Mutations in a minibinder against a tetratricopeptide repeat protein

The most distinctive residue of the site was the methionine that begins the target chain, offering both a flexible nonpolar side chain and an exposed stretch of backbone. The target was a tetratricopeptide repeat protein from Pseudomonadota, and the binder was an 80-residue miniprotein. All structures and changes in binding described here were computed by a predictive model, not measured.

Target sequence: MRQVLEKLLQDGKDDALLRFTLGSICLQEADLETALAHVERAIAFDPDYSAAWKLRGAILHKLARFEEAIQVWREGRAVAERKGDLQAAKEIGVFLKRLERQCIAANRND

Starting binder sequence: SAKELKEFIRFFIRFIPDEEDAEELEEALEKAEPVNEEEIDKLFDKLIEVLENPPPSEDVPSPEKIRELYEAVKEVVKKQ

Co-folded model of the target and the binder:
């Protein structure tokens, strides 16, 4: 499927969903930098795309860029809250709280 | 081939909120043969139906946009 979607990009079809889908597939294949580039383009097309913000944080987390993942998930939660998507906001909040606790614990365990 | 279309549908099953509906569609999709394009198109229509009722959260991509992308993928697969 990835090759077919990349063909669509080559043919000039480019939008938020195509980029989000490619970002998701690249993440599944552990192609993390490509995944990040795609999901950043998805957000550029639609800054209110809560799922794309959630995905961007997940990619950054896999890259071990934890402080960036925290910032992205905070922004994604705010987007979901503004749109009234309480389930999405709750899900992002769980990931965010878990990662924040991880980072605090790492700083305390000298 | 229509193998890519099955993969497309399987990818979007993850957005179905009801686990029973997701499992039912996954099972039907697994049994569908790639050469049976009519059956695969019917399974796609079922995916859209399930995603539209109830209306999706913001974590679920727009069913209209998913259909638009599905049709574009079909055009590429057709030319391979």
């Amino acid at each position: 499927m990835r090759q077919v979607l990349e063909k669509l990009l080559q043919d000039g079809k480019d939008d938020a969903l195509l980029r989000f889908t490619l970002g998701s597939i690249c993440l599944q294949e552990a192609d993390l930098e490509t995944a990040l580039a795609h999901v950043e383009r998805a957000i550029a097309f639609d800054p209110d795309y809560s799922a794309a913000w959630k995905l961007r944080g997940a990619i950054l987390h896999k890259l071990a860029r934890f402080e960036e993942a925290i910032q992205v998930w905070r922004e994604g939660r705010a987007v979901a809250e503004r749109k009234g998507d309480l389930q999405a906001a709750k899900e992002i909040g769980v990931f965010l709280k878990r990662l924040e606790r991880q980072c605090i614990a790492a700083n305390r365990n000298d | 081939s229509a193998k890519e279309l099955k993969e497309f549908i399987r990818f979007f099953i993850r957005f179905i909120p009801d686990e029973e509906d997701a499992e039912e569609l996954e099972e039907a999709l697994e049994k569908a043969e790639p050469v049976n394009e009519e059956e695969i198109d019917k399974l796609f229509d079922k995916l859209i139906e399930v995603l539209e009722n109830p209306p999706p959260s913001e974590d679920v991509p727009s069913p209209e946009k998913i259909r638009e992308l599905y049709e574009a993928v079909k055009e590429v697969v057709k030319k391979q």

In the starting complex, the binder's first helix laid Phe8, Phe11, Phe12 and Phe15 along a target surface formed by Met1, Leu17, Phe20, Thr21 and Ser24. Its fourth helix met target Val4, Lys7, Leu8, Lys13, Leu17 and Leu18, while a loop bearing Glu58 and Asp59 reached the region of target Lys83 and Asp85. Each mutant was made from the best design so far, termed the incumbent, and compared with it.

1. Given Ser57 to Asn and Asp59 to Glu, the model expected improved binding. In the binder's loop, Ser57 had only grazed target Asp85, whereas Asn57 rested against target Leu86 and formed backbone-to-backbone hydrogen bonds with Leu86 and Gln87. Glu59 lay against target Asp85, giving up the aspartate's salt bridge to target Lys54 and its backbone hydrogen bond, but also its unfavourable approach to acidic Asp85 and Glu91. Binder Glu58 shifted from target Lys83 to Gln87. Backbone pairing and reduced repulsion may both have helped, and the two mutations were carried forward together.

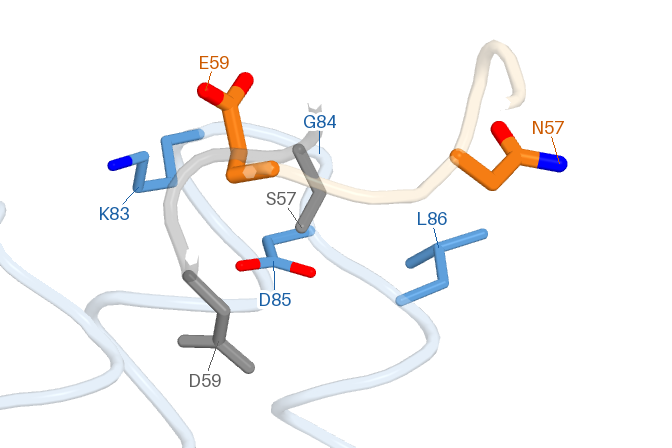
Ser57 to Asn and Asp59 to Glu near target Lys83, Asp85 and Leu86, with the old binder laid onto the new pose, old side chains in gray, new ones in orange and target residues in blue. Throughout, dashed lines are the polar contacts of just the one model drawn; the description keeps to bonds found in a majority of the models.

2. Relative to the incumbent, Phe8 to Trp with Phe15 to Ile was predicted to disfavour complex formation strongly. Trp8 extended from target Met1 to Val4 and Leu5, but Ile15 lost the contact with target Phe20. Binder Glu7 also lost its hydrogen bond to the Met1 backbone, and Phe12 left target Leu17. The bulkier ring may have displaced the first helix, or the loss of an aromatic partner for Phe20 may have loosened it.

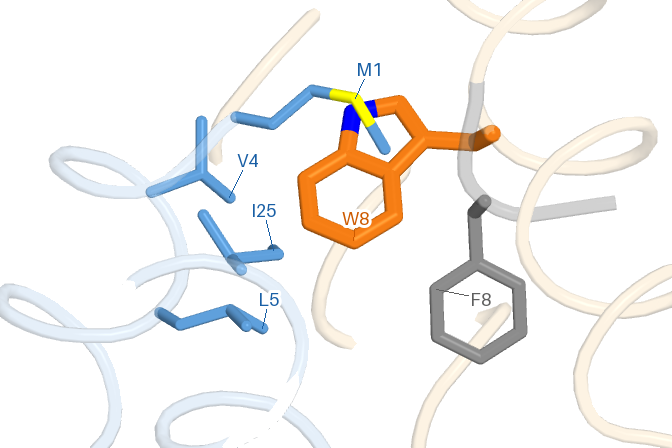
Phe8 to Trp beside target Met1, Val4, Leu5 and Ile25.

3. The mutant carrying Glu4 to Asp and Glu7 to Asp was set against the incumbent, and its predicted binding was superior. Glu4 had scarcely reached target Met1 and Val4; Asp4 lay against both and took over the hydrogen bond to the Met1 backbone from position 7. Asp7 still touched Met1, and binder Leu69 picked up a contact with target Leu18. Shorter acidic side chains perhaps fitted the start of the target chain more closely. This mutant became the incumbent.

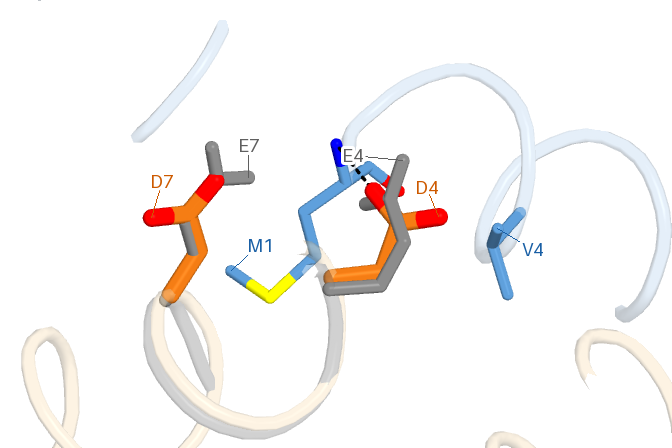
Glu4 to Asp and Glu7 to Asp beside target Met1 and Val4.

4. Under Phe11 to Leu and Phe15 to Trp, interaction with the target was computed to be disfavoured. Phe11 had spanned target Met1, Thr21 and Ser24, while Leu11 met only Ile25. Trp15 kept target Phe20 and added Ala51, and binder Val77 reached target Val4. These additions apparently did not replace the broad ring at position 11, although the tryptophan could have carried its own cost.

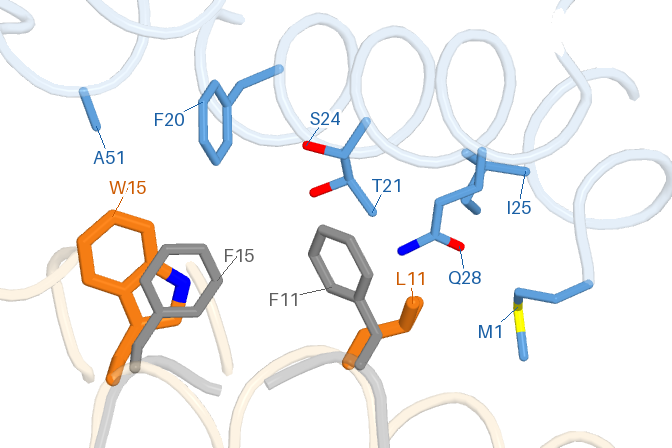
Phe11 to Leu and Phe15 to Trp among target Met1, Phe20, Thr21, Ser24, Ile25 and Ala51.

5. The modelled effect of Glu27 to Arg with Ala72 to Gln was to leave binding comparable to that of the incumbent. Position 27, in the second helix, had no stable contact with either charge. Gln72 touched target Leu8 and Lys13 as alanine had, while binder Leu69 lost Lys13. Neither mutation was retained.

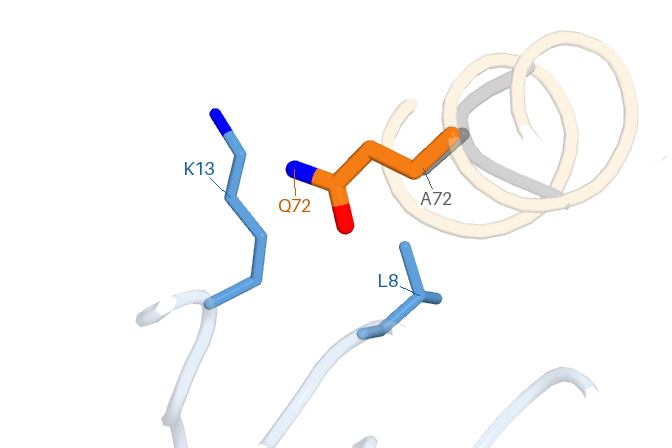
Ala72 to Gln beside target Leu8 and Lys13.

6. With Phe11 to Lys and Ala72 to Gln in place, the binder was predicted to hold the target far more loosely. Lys11 kept target Met1, reached Ile25 and hydrogen-bonded to Gln28, but abandoned Thr21 and Ser24. Gln72 retained alanine's partners. Binder Asn57 lost its backbone bond to target Leu86, and binder Glu59 and Leu69 lost target Lys83 and Lys13, respectively. Since Gln72 had appeared harmless in the preceding mutant, exchanging a ring for a flexible, charged chain was the likelier cause.

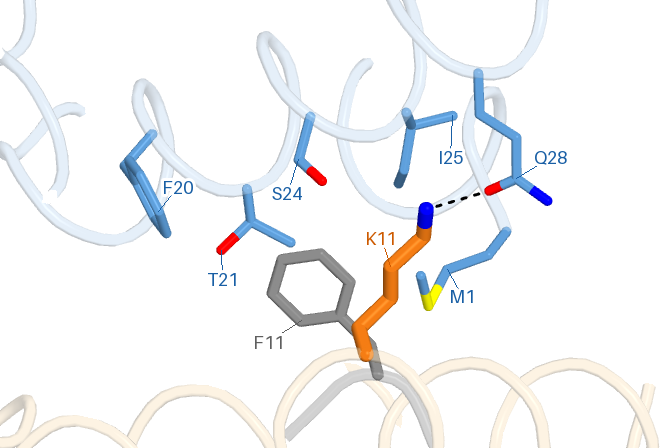
Phe11 to Lys among target Met1, Thr21, Ser24, Ile25 and Gln28.

7. Given Asp4 to Ile and Asp7 to Phe, the model expected diminished binding. Both new side chains still touched target Met1, and Ile4 kept Val4, but isoleucine could not supply the hydrogen bond to the Met1 backbone. Binder Leu69 also lost target Lys13 and Leu18. Nonpolar contact alone seemed a poor substitute for the acidic pair.

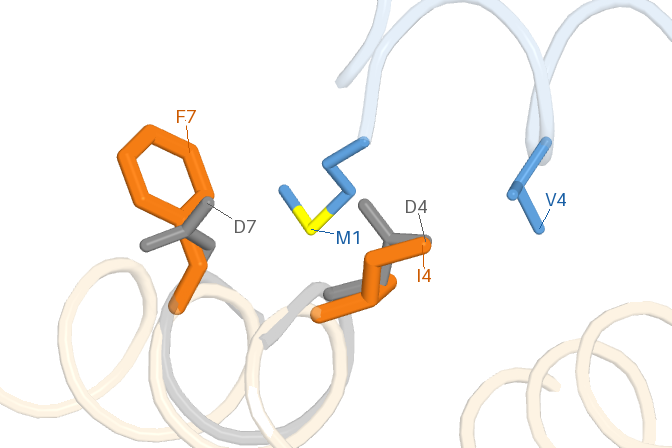
Asp4 to Ile and Asp7 to Phe beside target Met1 and Val4.

8. Relative to the incumbent, Phe12 to Ile with Glu59 to Tyr was predicted to disfavour the complex strongly. Ile12 no longer held target Leu17. In the incumbent, Glu59 had come to form a salt bridge with target Lys83; Tyr59 gave this up and lay against Tyr49 and Asp85. Binder Asn57 also lost its backbone bond to target Leu86. Helix and loop were both disturbed, so the cost could not be assigned to either mutation.

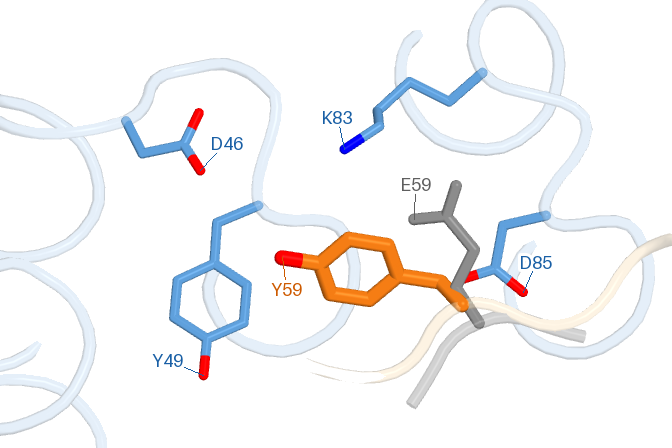
Glu59 to Tyr among target Asp46, Tyr49, Lys83 and Asp85.

9. When Phe11 to Asn with Asn57 to Met was set against the incumbent, its computed binding was far inferior. The small, polar Asn11 kept only target Met1. Met57 merely brushed target Asp85 and lacked the backbone bonds to Leu86 and Gln87, while binder Glu59 lost contact with target Lys83. Because these were main-chain bonds, asparagine had probably favoured them through the shape of the loop.

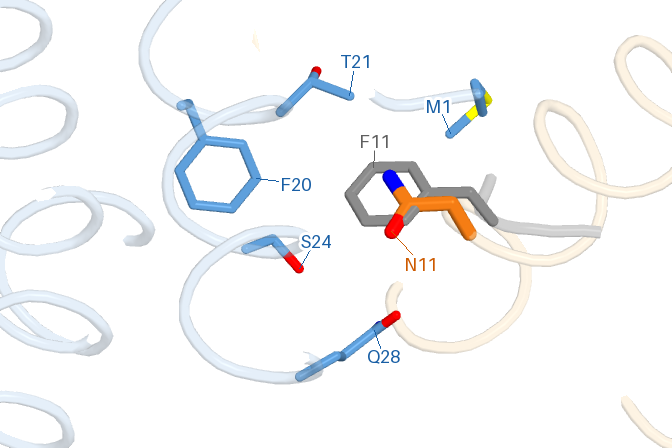
Phe11 to Asn among target Met1, Phe20, Thr21, Ser24 and Gln28.

10. Under Phe11 to Ala and Gln80 to Tyr, the predicted interaction was heavily disfavoured. The model could not place this binder reliably, so no new contacts could be read. The terminal Gln80 had only skimmed target Val4, making removal of the Phe11 ring the more plausible cause, though it was not isolated.

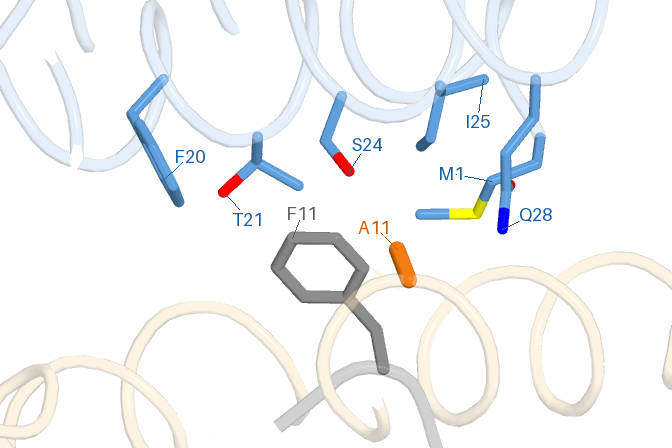
Phe11 to Ala with target Met1, Phe20, Thr21, Ser24, Ile25 and Gln28.

11. The modelled effect of Ile66 to Val was improved engagement of the target. Both side chains, in the fourth helix, rested against target Leu17, so the contacts did not explain the gain. Valine, one carbon smaller but still branched and nonpolar, may simply have fitted better. Val66 was carried forward.

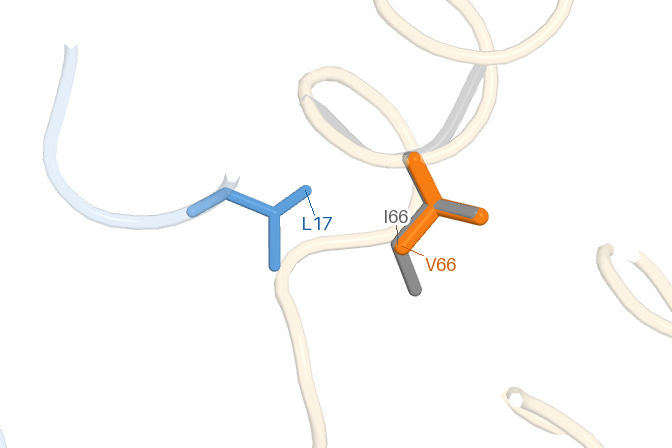
Ile66 to Val beside target Leu17.

12. With Ala72 to Gln alone, the binder was predicted to bind about as before. Glutamine again kept target Leu8 and Lys13, and binder Leu69 again lost Lys13. The position apparently had room for a longer polar side chain but gained nothing from it, which supported Lys11 as the liability in the sixth mutant. Ala72 remained.

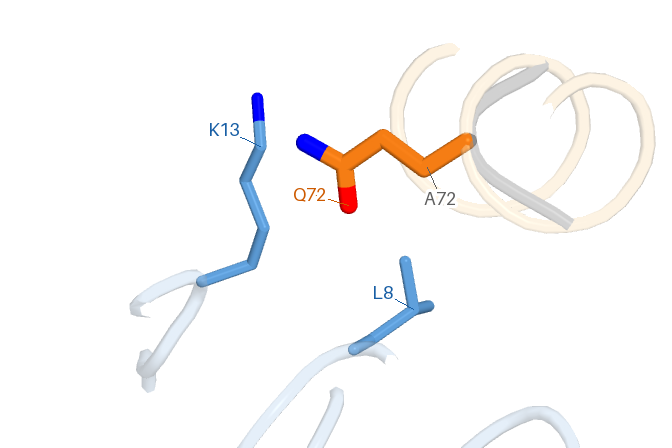
Ala72 to Gln with target Leu8 and Lys13.

13. Given Val60 to Ala and Lys79 to Ala, the model expected weaker binding. Neither the loop position nor the one late in the fourth helix touched the target consistently, before or after. The contacts offered no explanation, although Val60 may have supported the neighbouring loop residues.

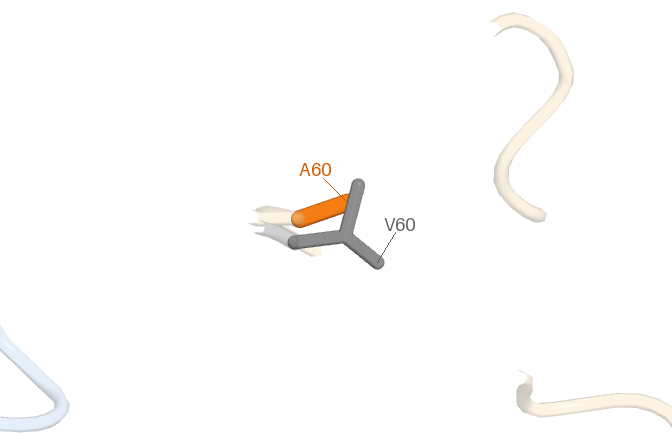
Val60 to Ala, with no target residue close enough to be drawn.

14. Relative to the incumbent, Glu58 to Ser with Val73 to Ile was predicted to disfavour complex formation. Glu58 had lain against target Gln87, whereas Ser58 made only glancing contact with Asp85 and Gln87. In the fourth helix, Ile73 kept target Val4 and added Leu5. Either the thinner loop contact outweighed this addition, or the larger side chain crowded the helix.

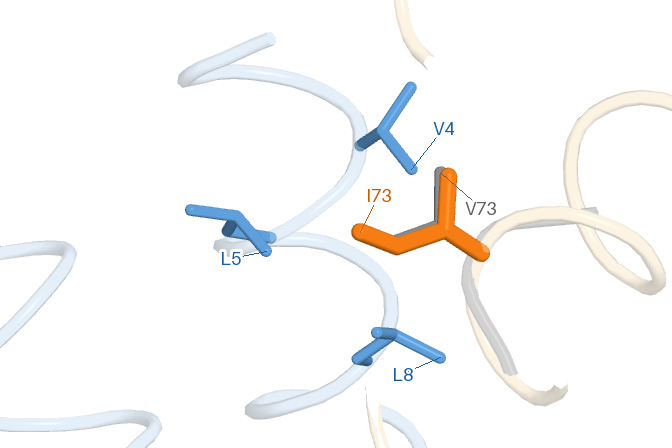
Val73 to Ile beside target Val4, Leu5 and Leu8.

15. Set against the incumbent, Pro54 to Ala gave inferior predicted binding. Neither residue held the target directly, yet binder Asn57 lost its contact with target Leu86 and its backbone bonds to Leu86 and Gln87. Binder Glu59 gained a salt bridge to target Lys54 but approached the like charge of Glu91. The rigid proline probably held the loop in a shape suited to backbone pairing.

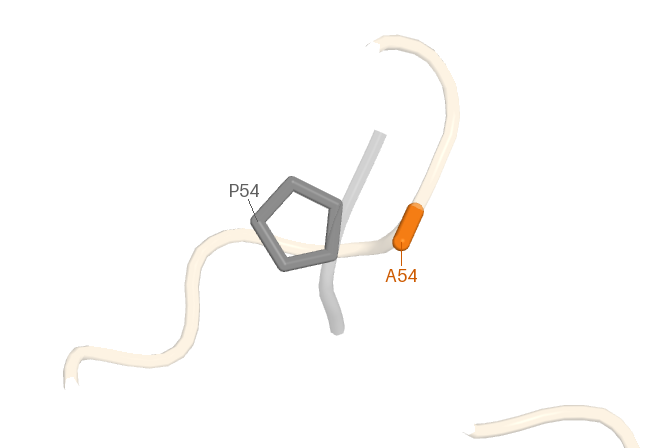
Pro54 to Ala, with no target residue near enough to be shown.

16. Under Asn36 to Pro and Ala72 to Gln, interaction was computed to be disfavoured. Gln72 kept target Leu8 and Lys13, with the familiar loss of Lys13 by binder Leu69. As that mutation had been neutral alone, the proline was the likely cause. Position 36 lay in a loop without lasting target contact, so any effect was presumably on the binder's own structure.

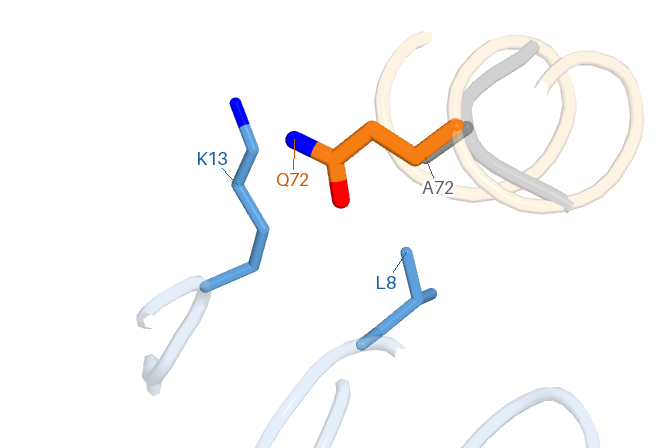
Ala72 to Gln next to target Leu8 and Lys13.

17. The modelled effect of Glu59 to Arg with Leu69 to Gln was reduced engagement. Arg59 stayed against target Asp85 and removed the repulsion there, but exchanged the salt bridge to Lys83 for a hydrogen bond to its backbone. Gln69 lost target Lys13 and placed a polar amide against Leu17 and Leu18. Either the lost ion pair or the poorer hydrophobic match could have been responsible.

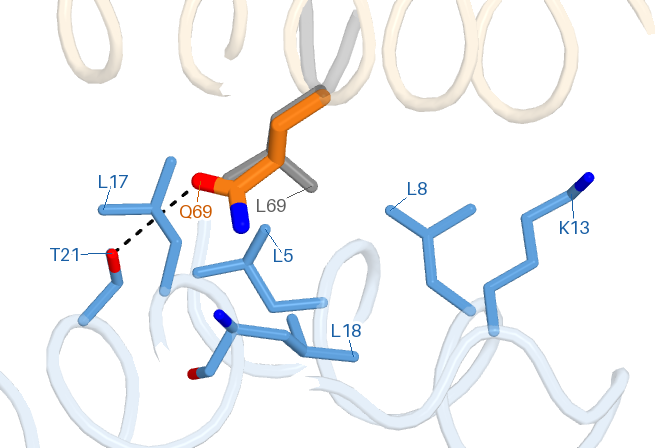
Leu69 to Gln among target Leu5, Leu8, Lys13, Leu17, Leu18 and Thr21.

18. With Asp4 to Pro and Val66 to Ser in place, the binder was predicted to hold the target more loosely. Pro4 kept target Val4 but lost both the contact and the hydrogen bond with Met1. Ser66 hardly reached target Leu17, suggesting that position 66 still needed some nonpolar bulk, although the two losses were not separated.

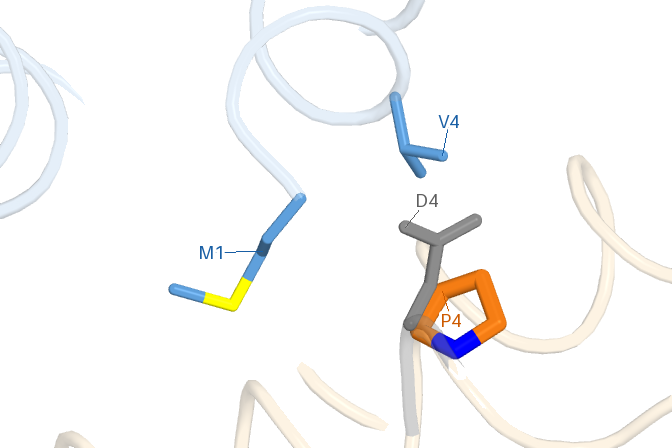
Asp4 to Pro beside target Met1 and Val4.

The best design overall was the eleventh mutant, which carried Asp4, Asp7, Asn57, Glu59 and Val66. Its predicted binding was far better than that of the starting design, and its interface was modelled with confidence.

Final binder sequence: SAKDLKDFIRFFIRFIPDEEDAEELEEALEKAEPVNEEEIDKLFDKLIEVLENPPPNEEVPSPEKVRELYEAVKEVVKKQ

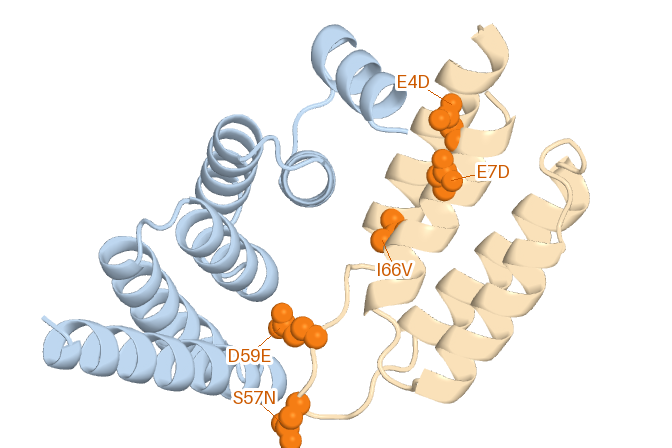
The whole final complex, with the target in pale blue, the binder in pale orange and side chains that differ from the start as orange spheres.

The predictions favoured a first helix with phenylalanines at binder positions 8, 11, 12 and 15, covering target Met1, Leu17, Phe20, Thr21 and Ser24. Phe11 had the most consistent support, since every mutant lacking it fared worse, although each also carried a second mutation. Beside these rings, short acidic residues were preferred at positions 4 and 7, with Asp4 bonding to the Met1 backbone. In the fourth helix, the model favoured modest nonpolar side chains: Val66 and Leu69 over the target's Leu17 and Leu18 patch, and Val73 near Val4. Position 72 accepted alanine or glutamine.

In the loop, the favoured arrangement paired the Asn57 backbone with target Leu86 and Gln87, set Glu58 against Gln87 and gave target Lys83 an acidic partner in Glu59, with Pro54 apparently maintaining the shape. Like charges remained between binder Glu59 and target Asp85, and between binder Glu68 and target Asp15. The predictions argued against trading the aromatic rings for smaller or polar side chains, making the acidic pair hydrophobic, or assuming that a loop residue was dispensable because it did not touch the target.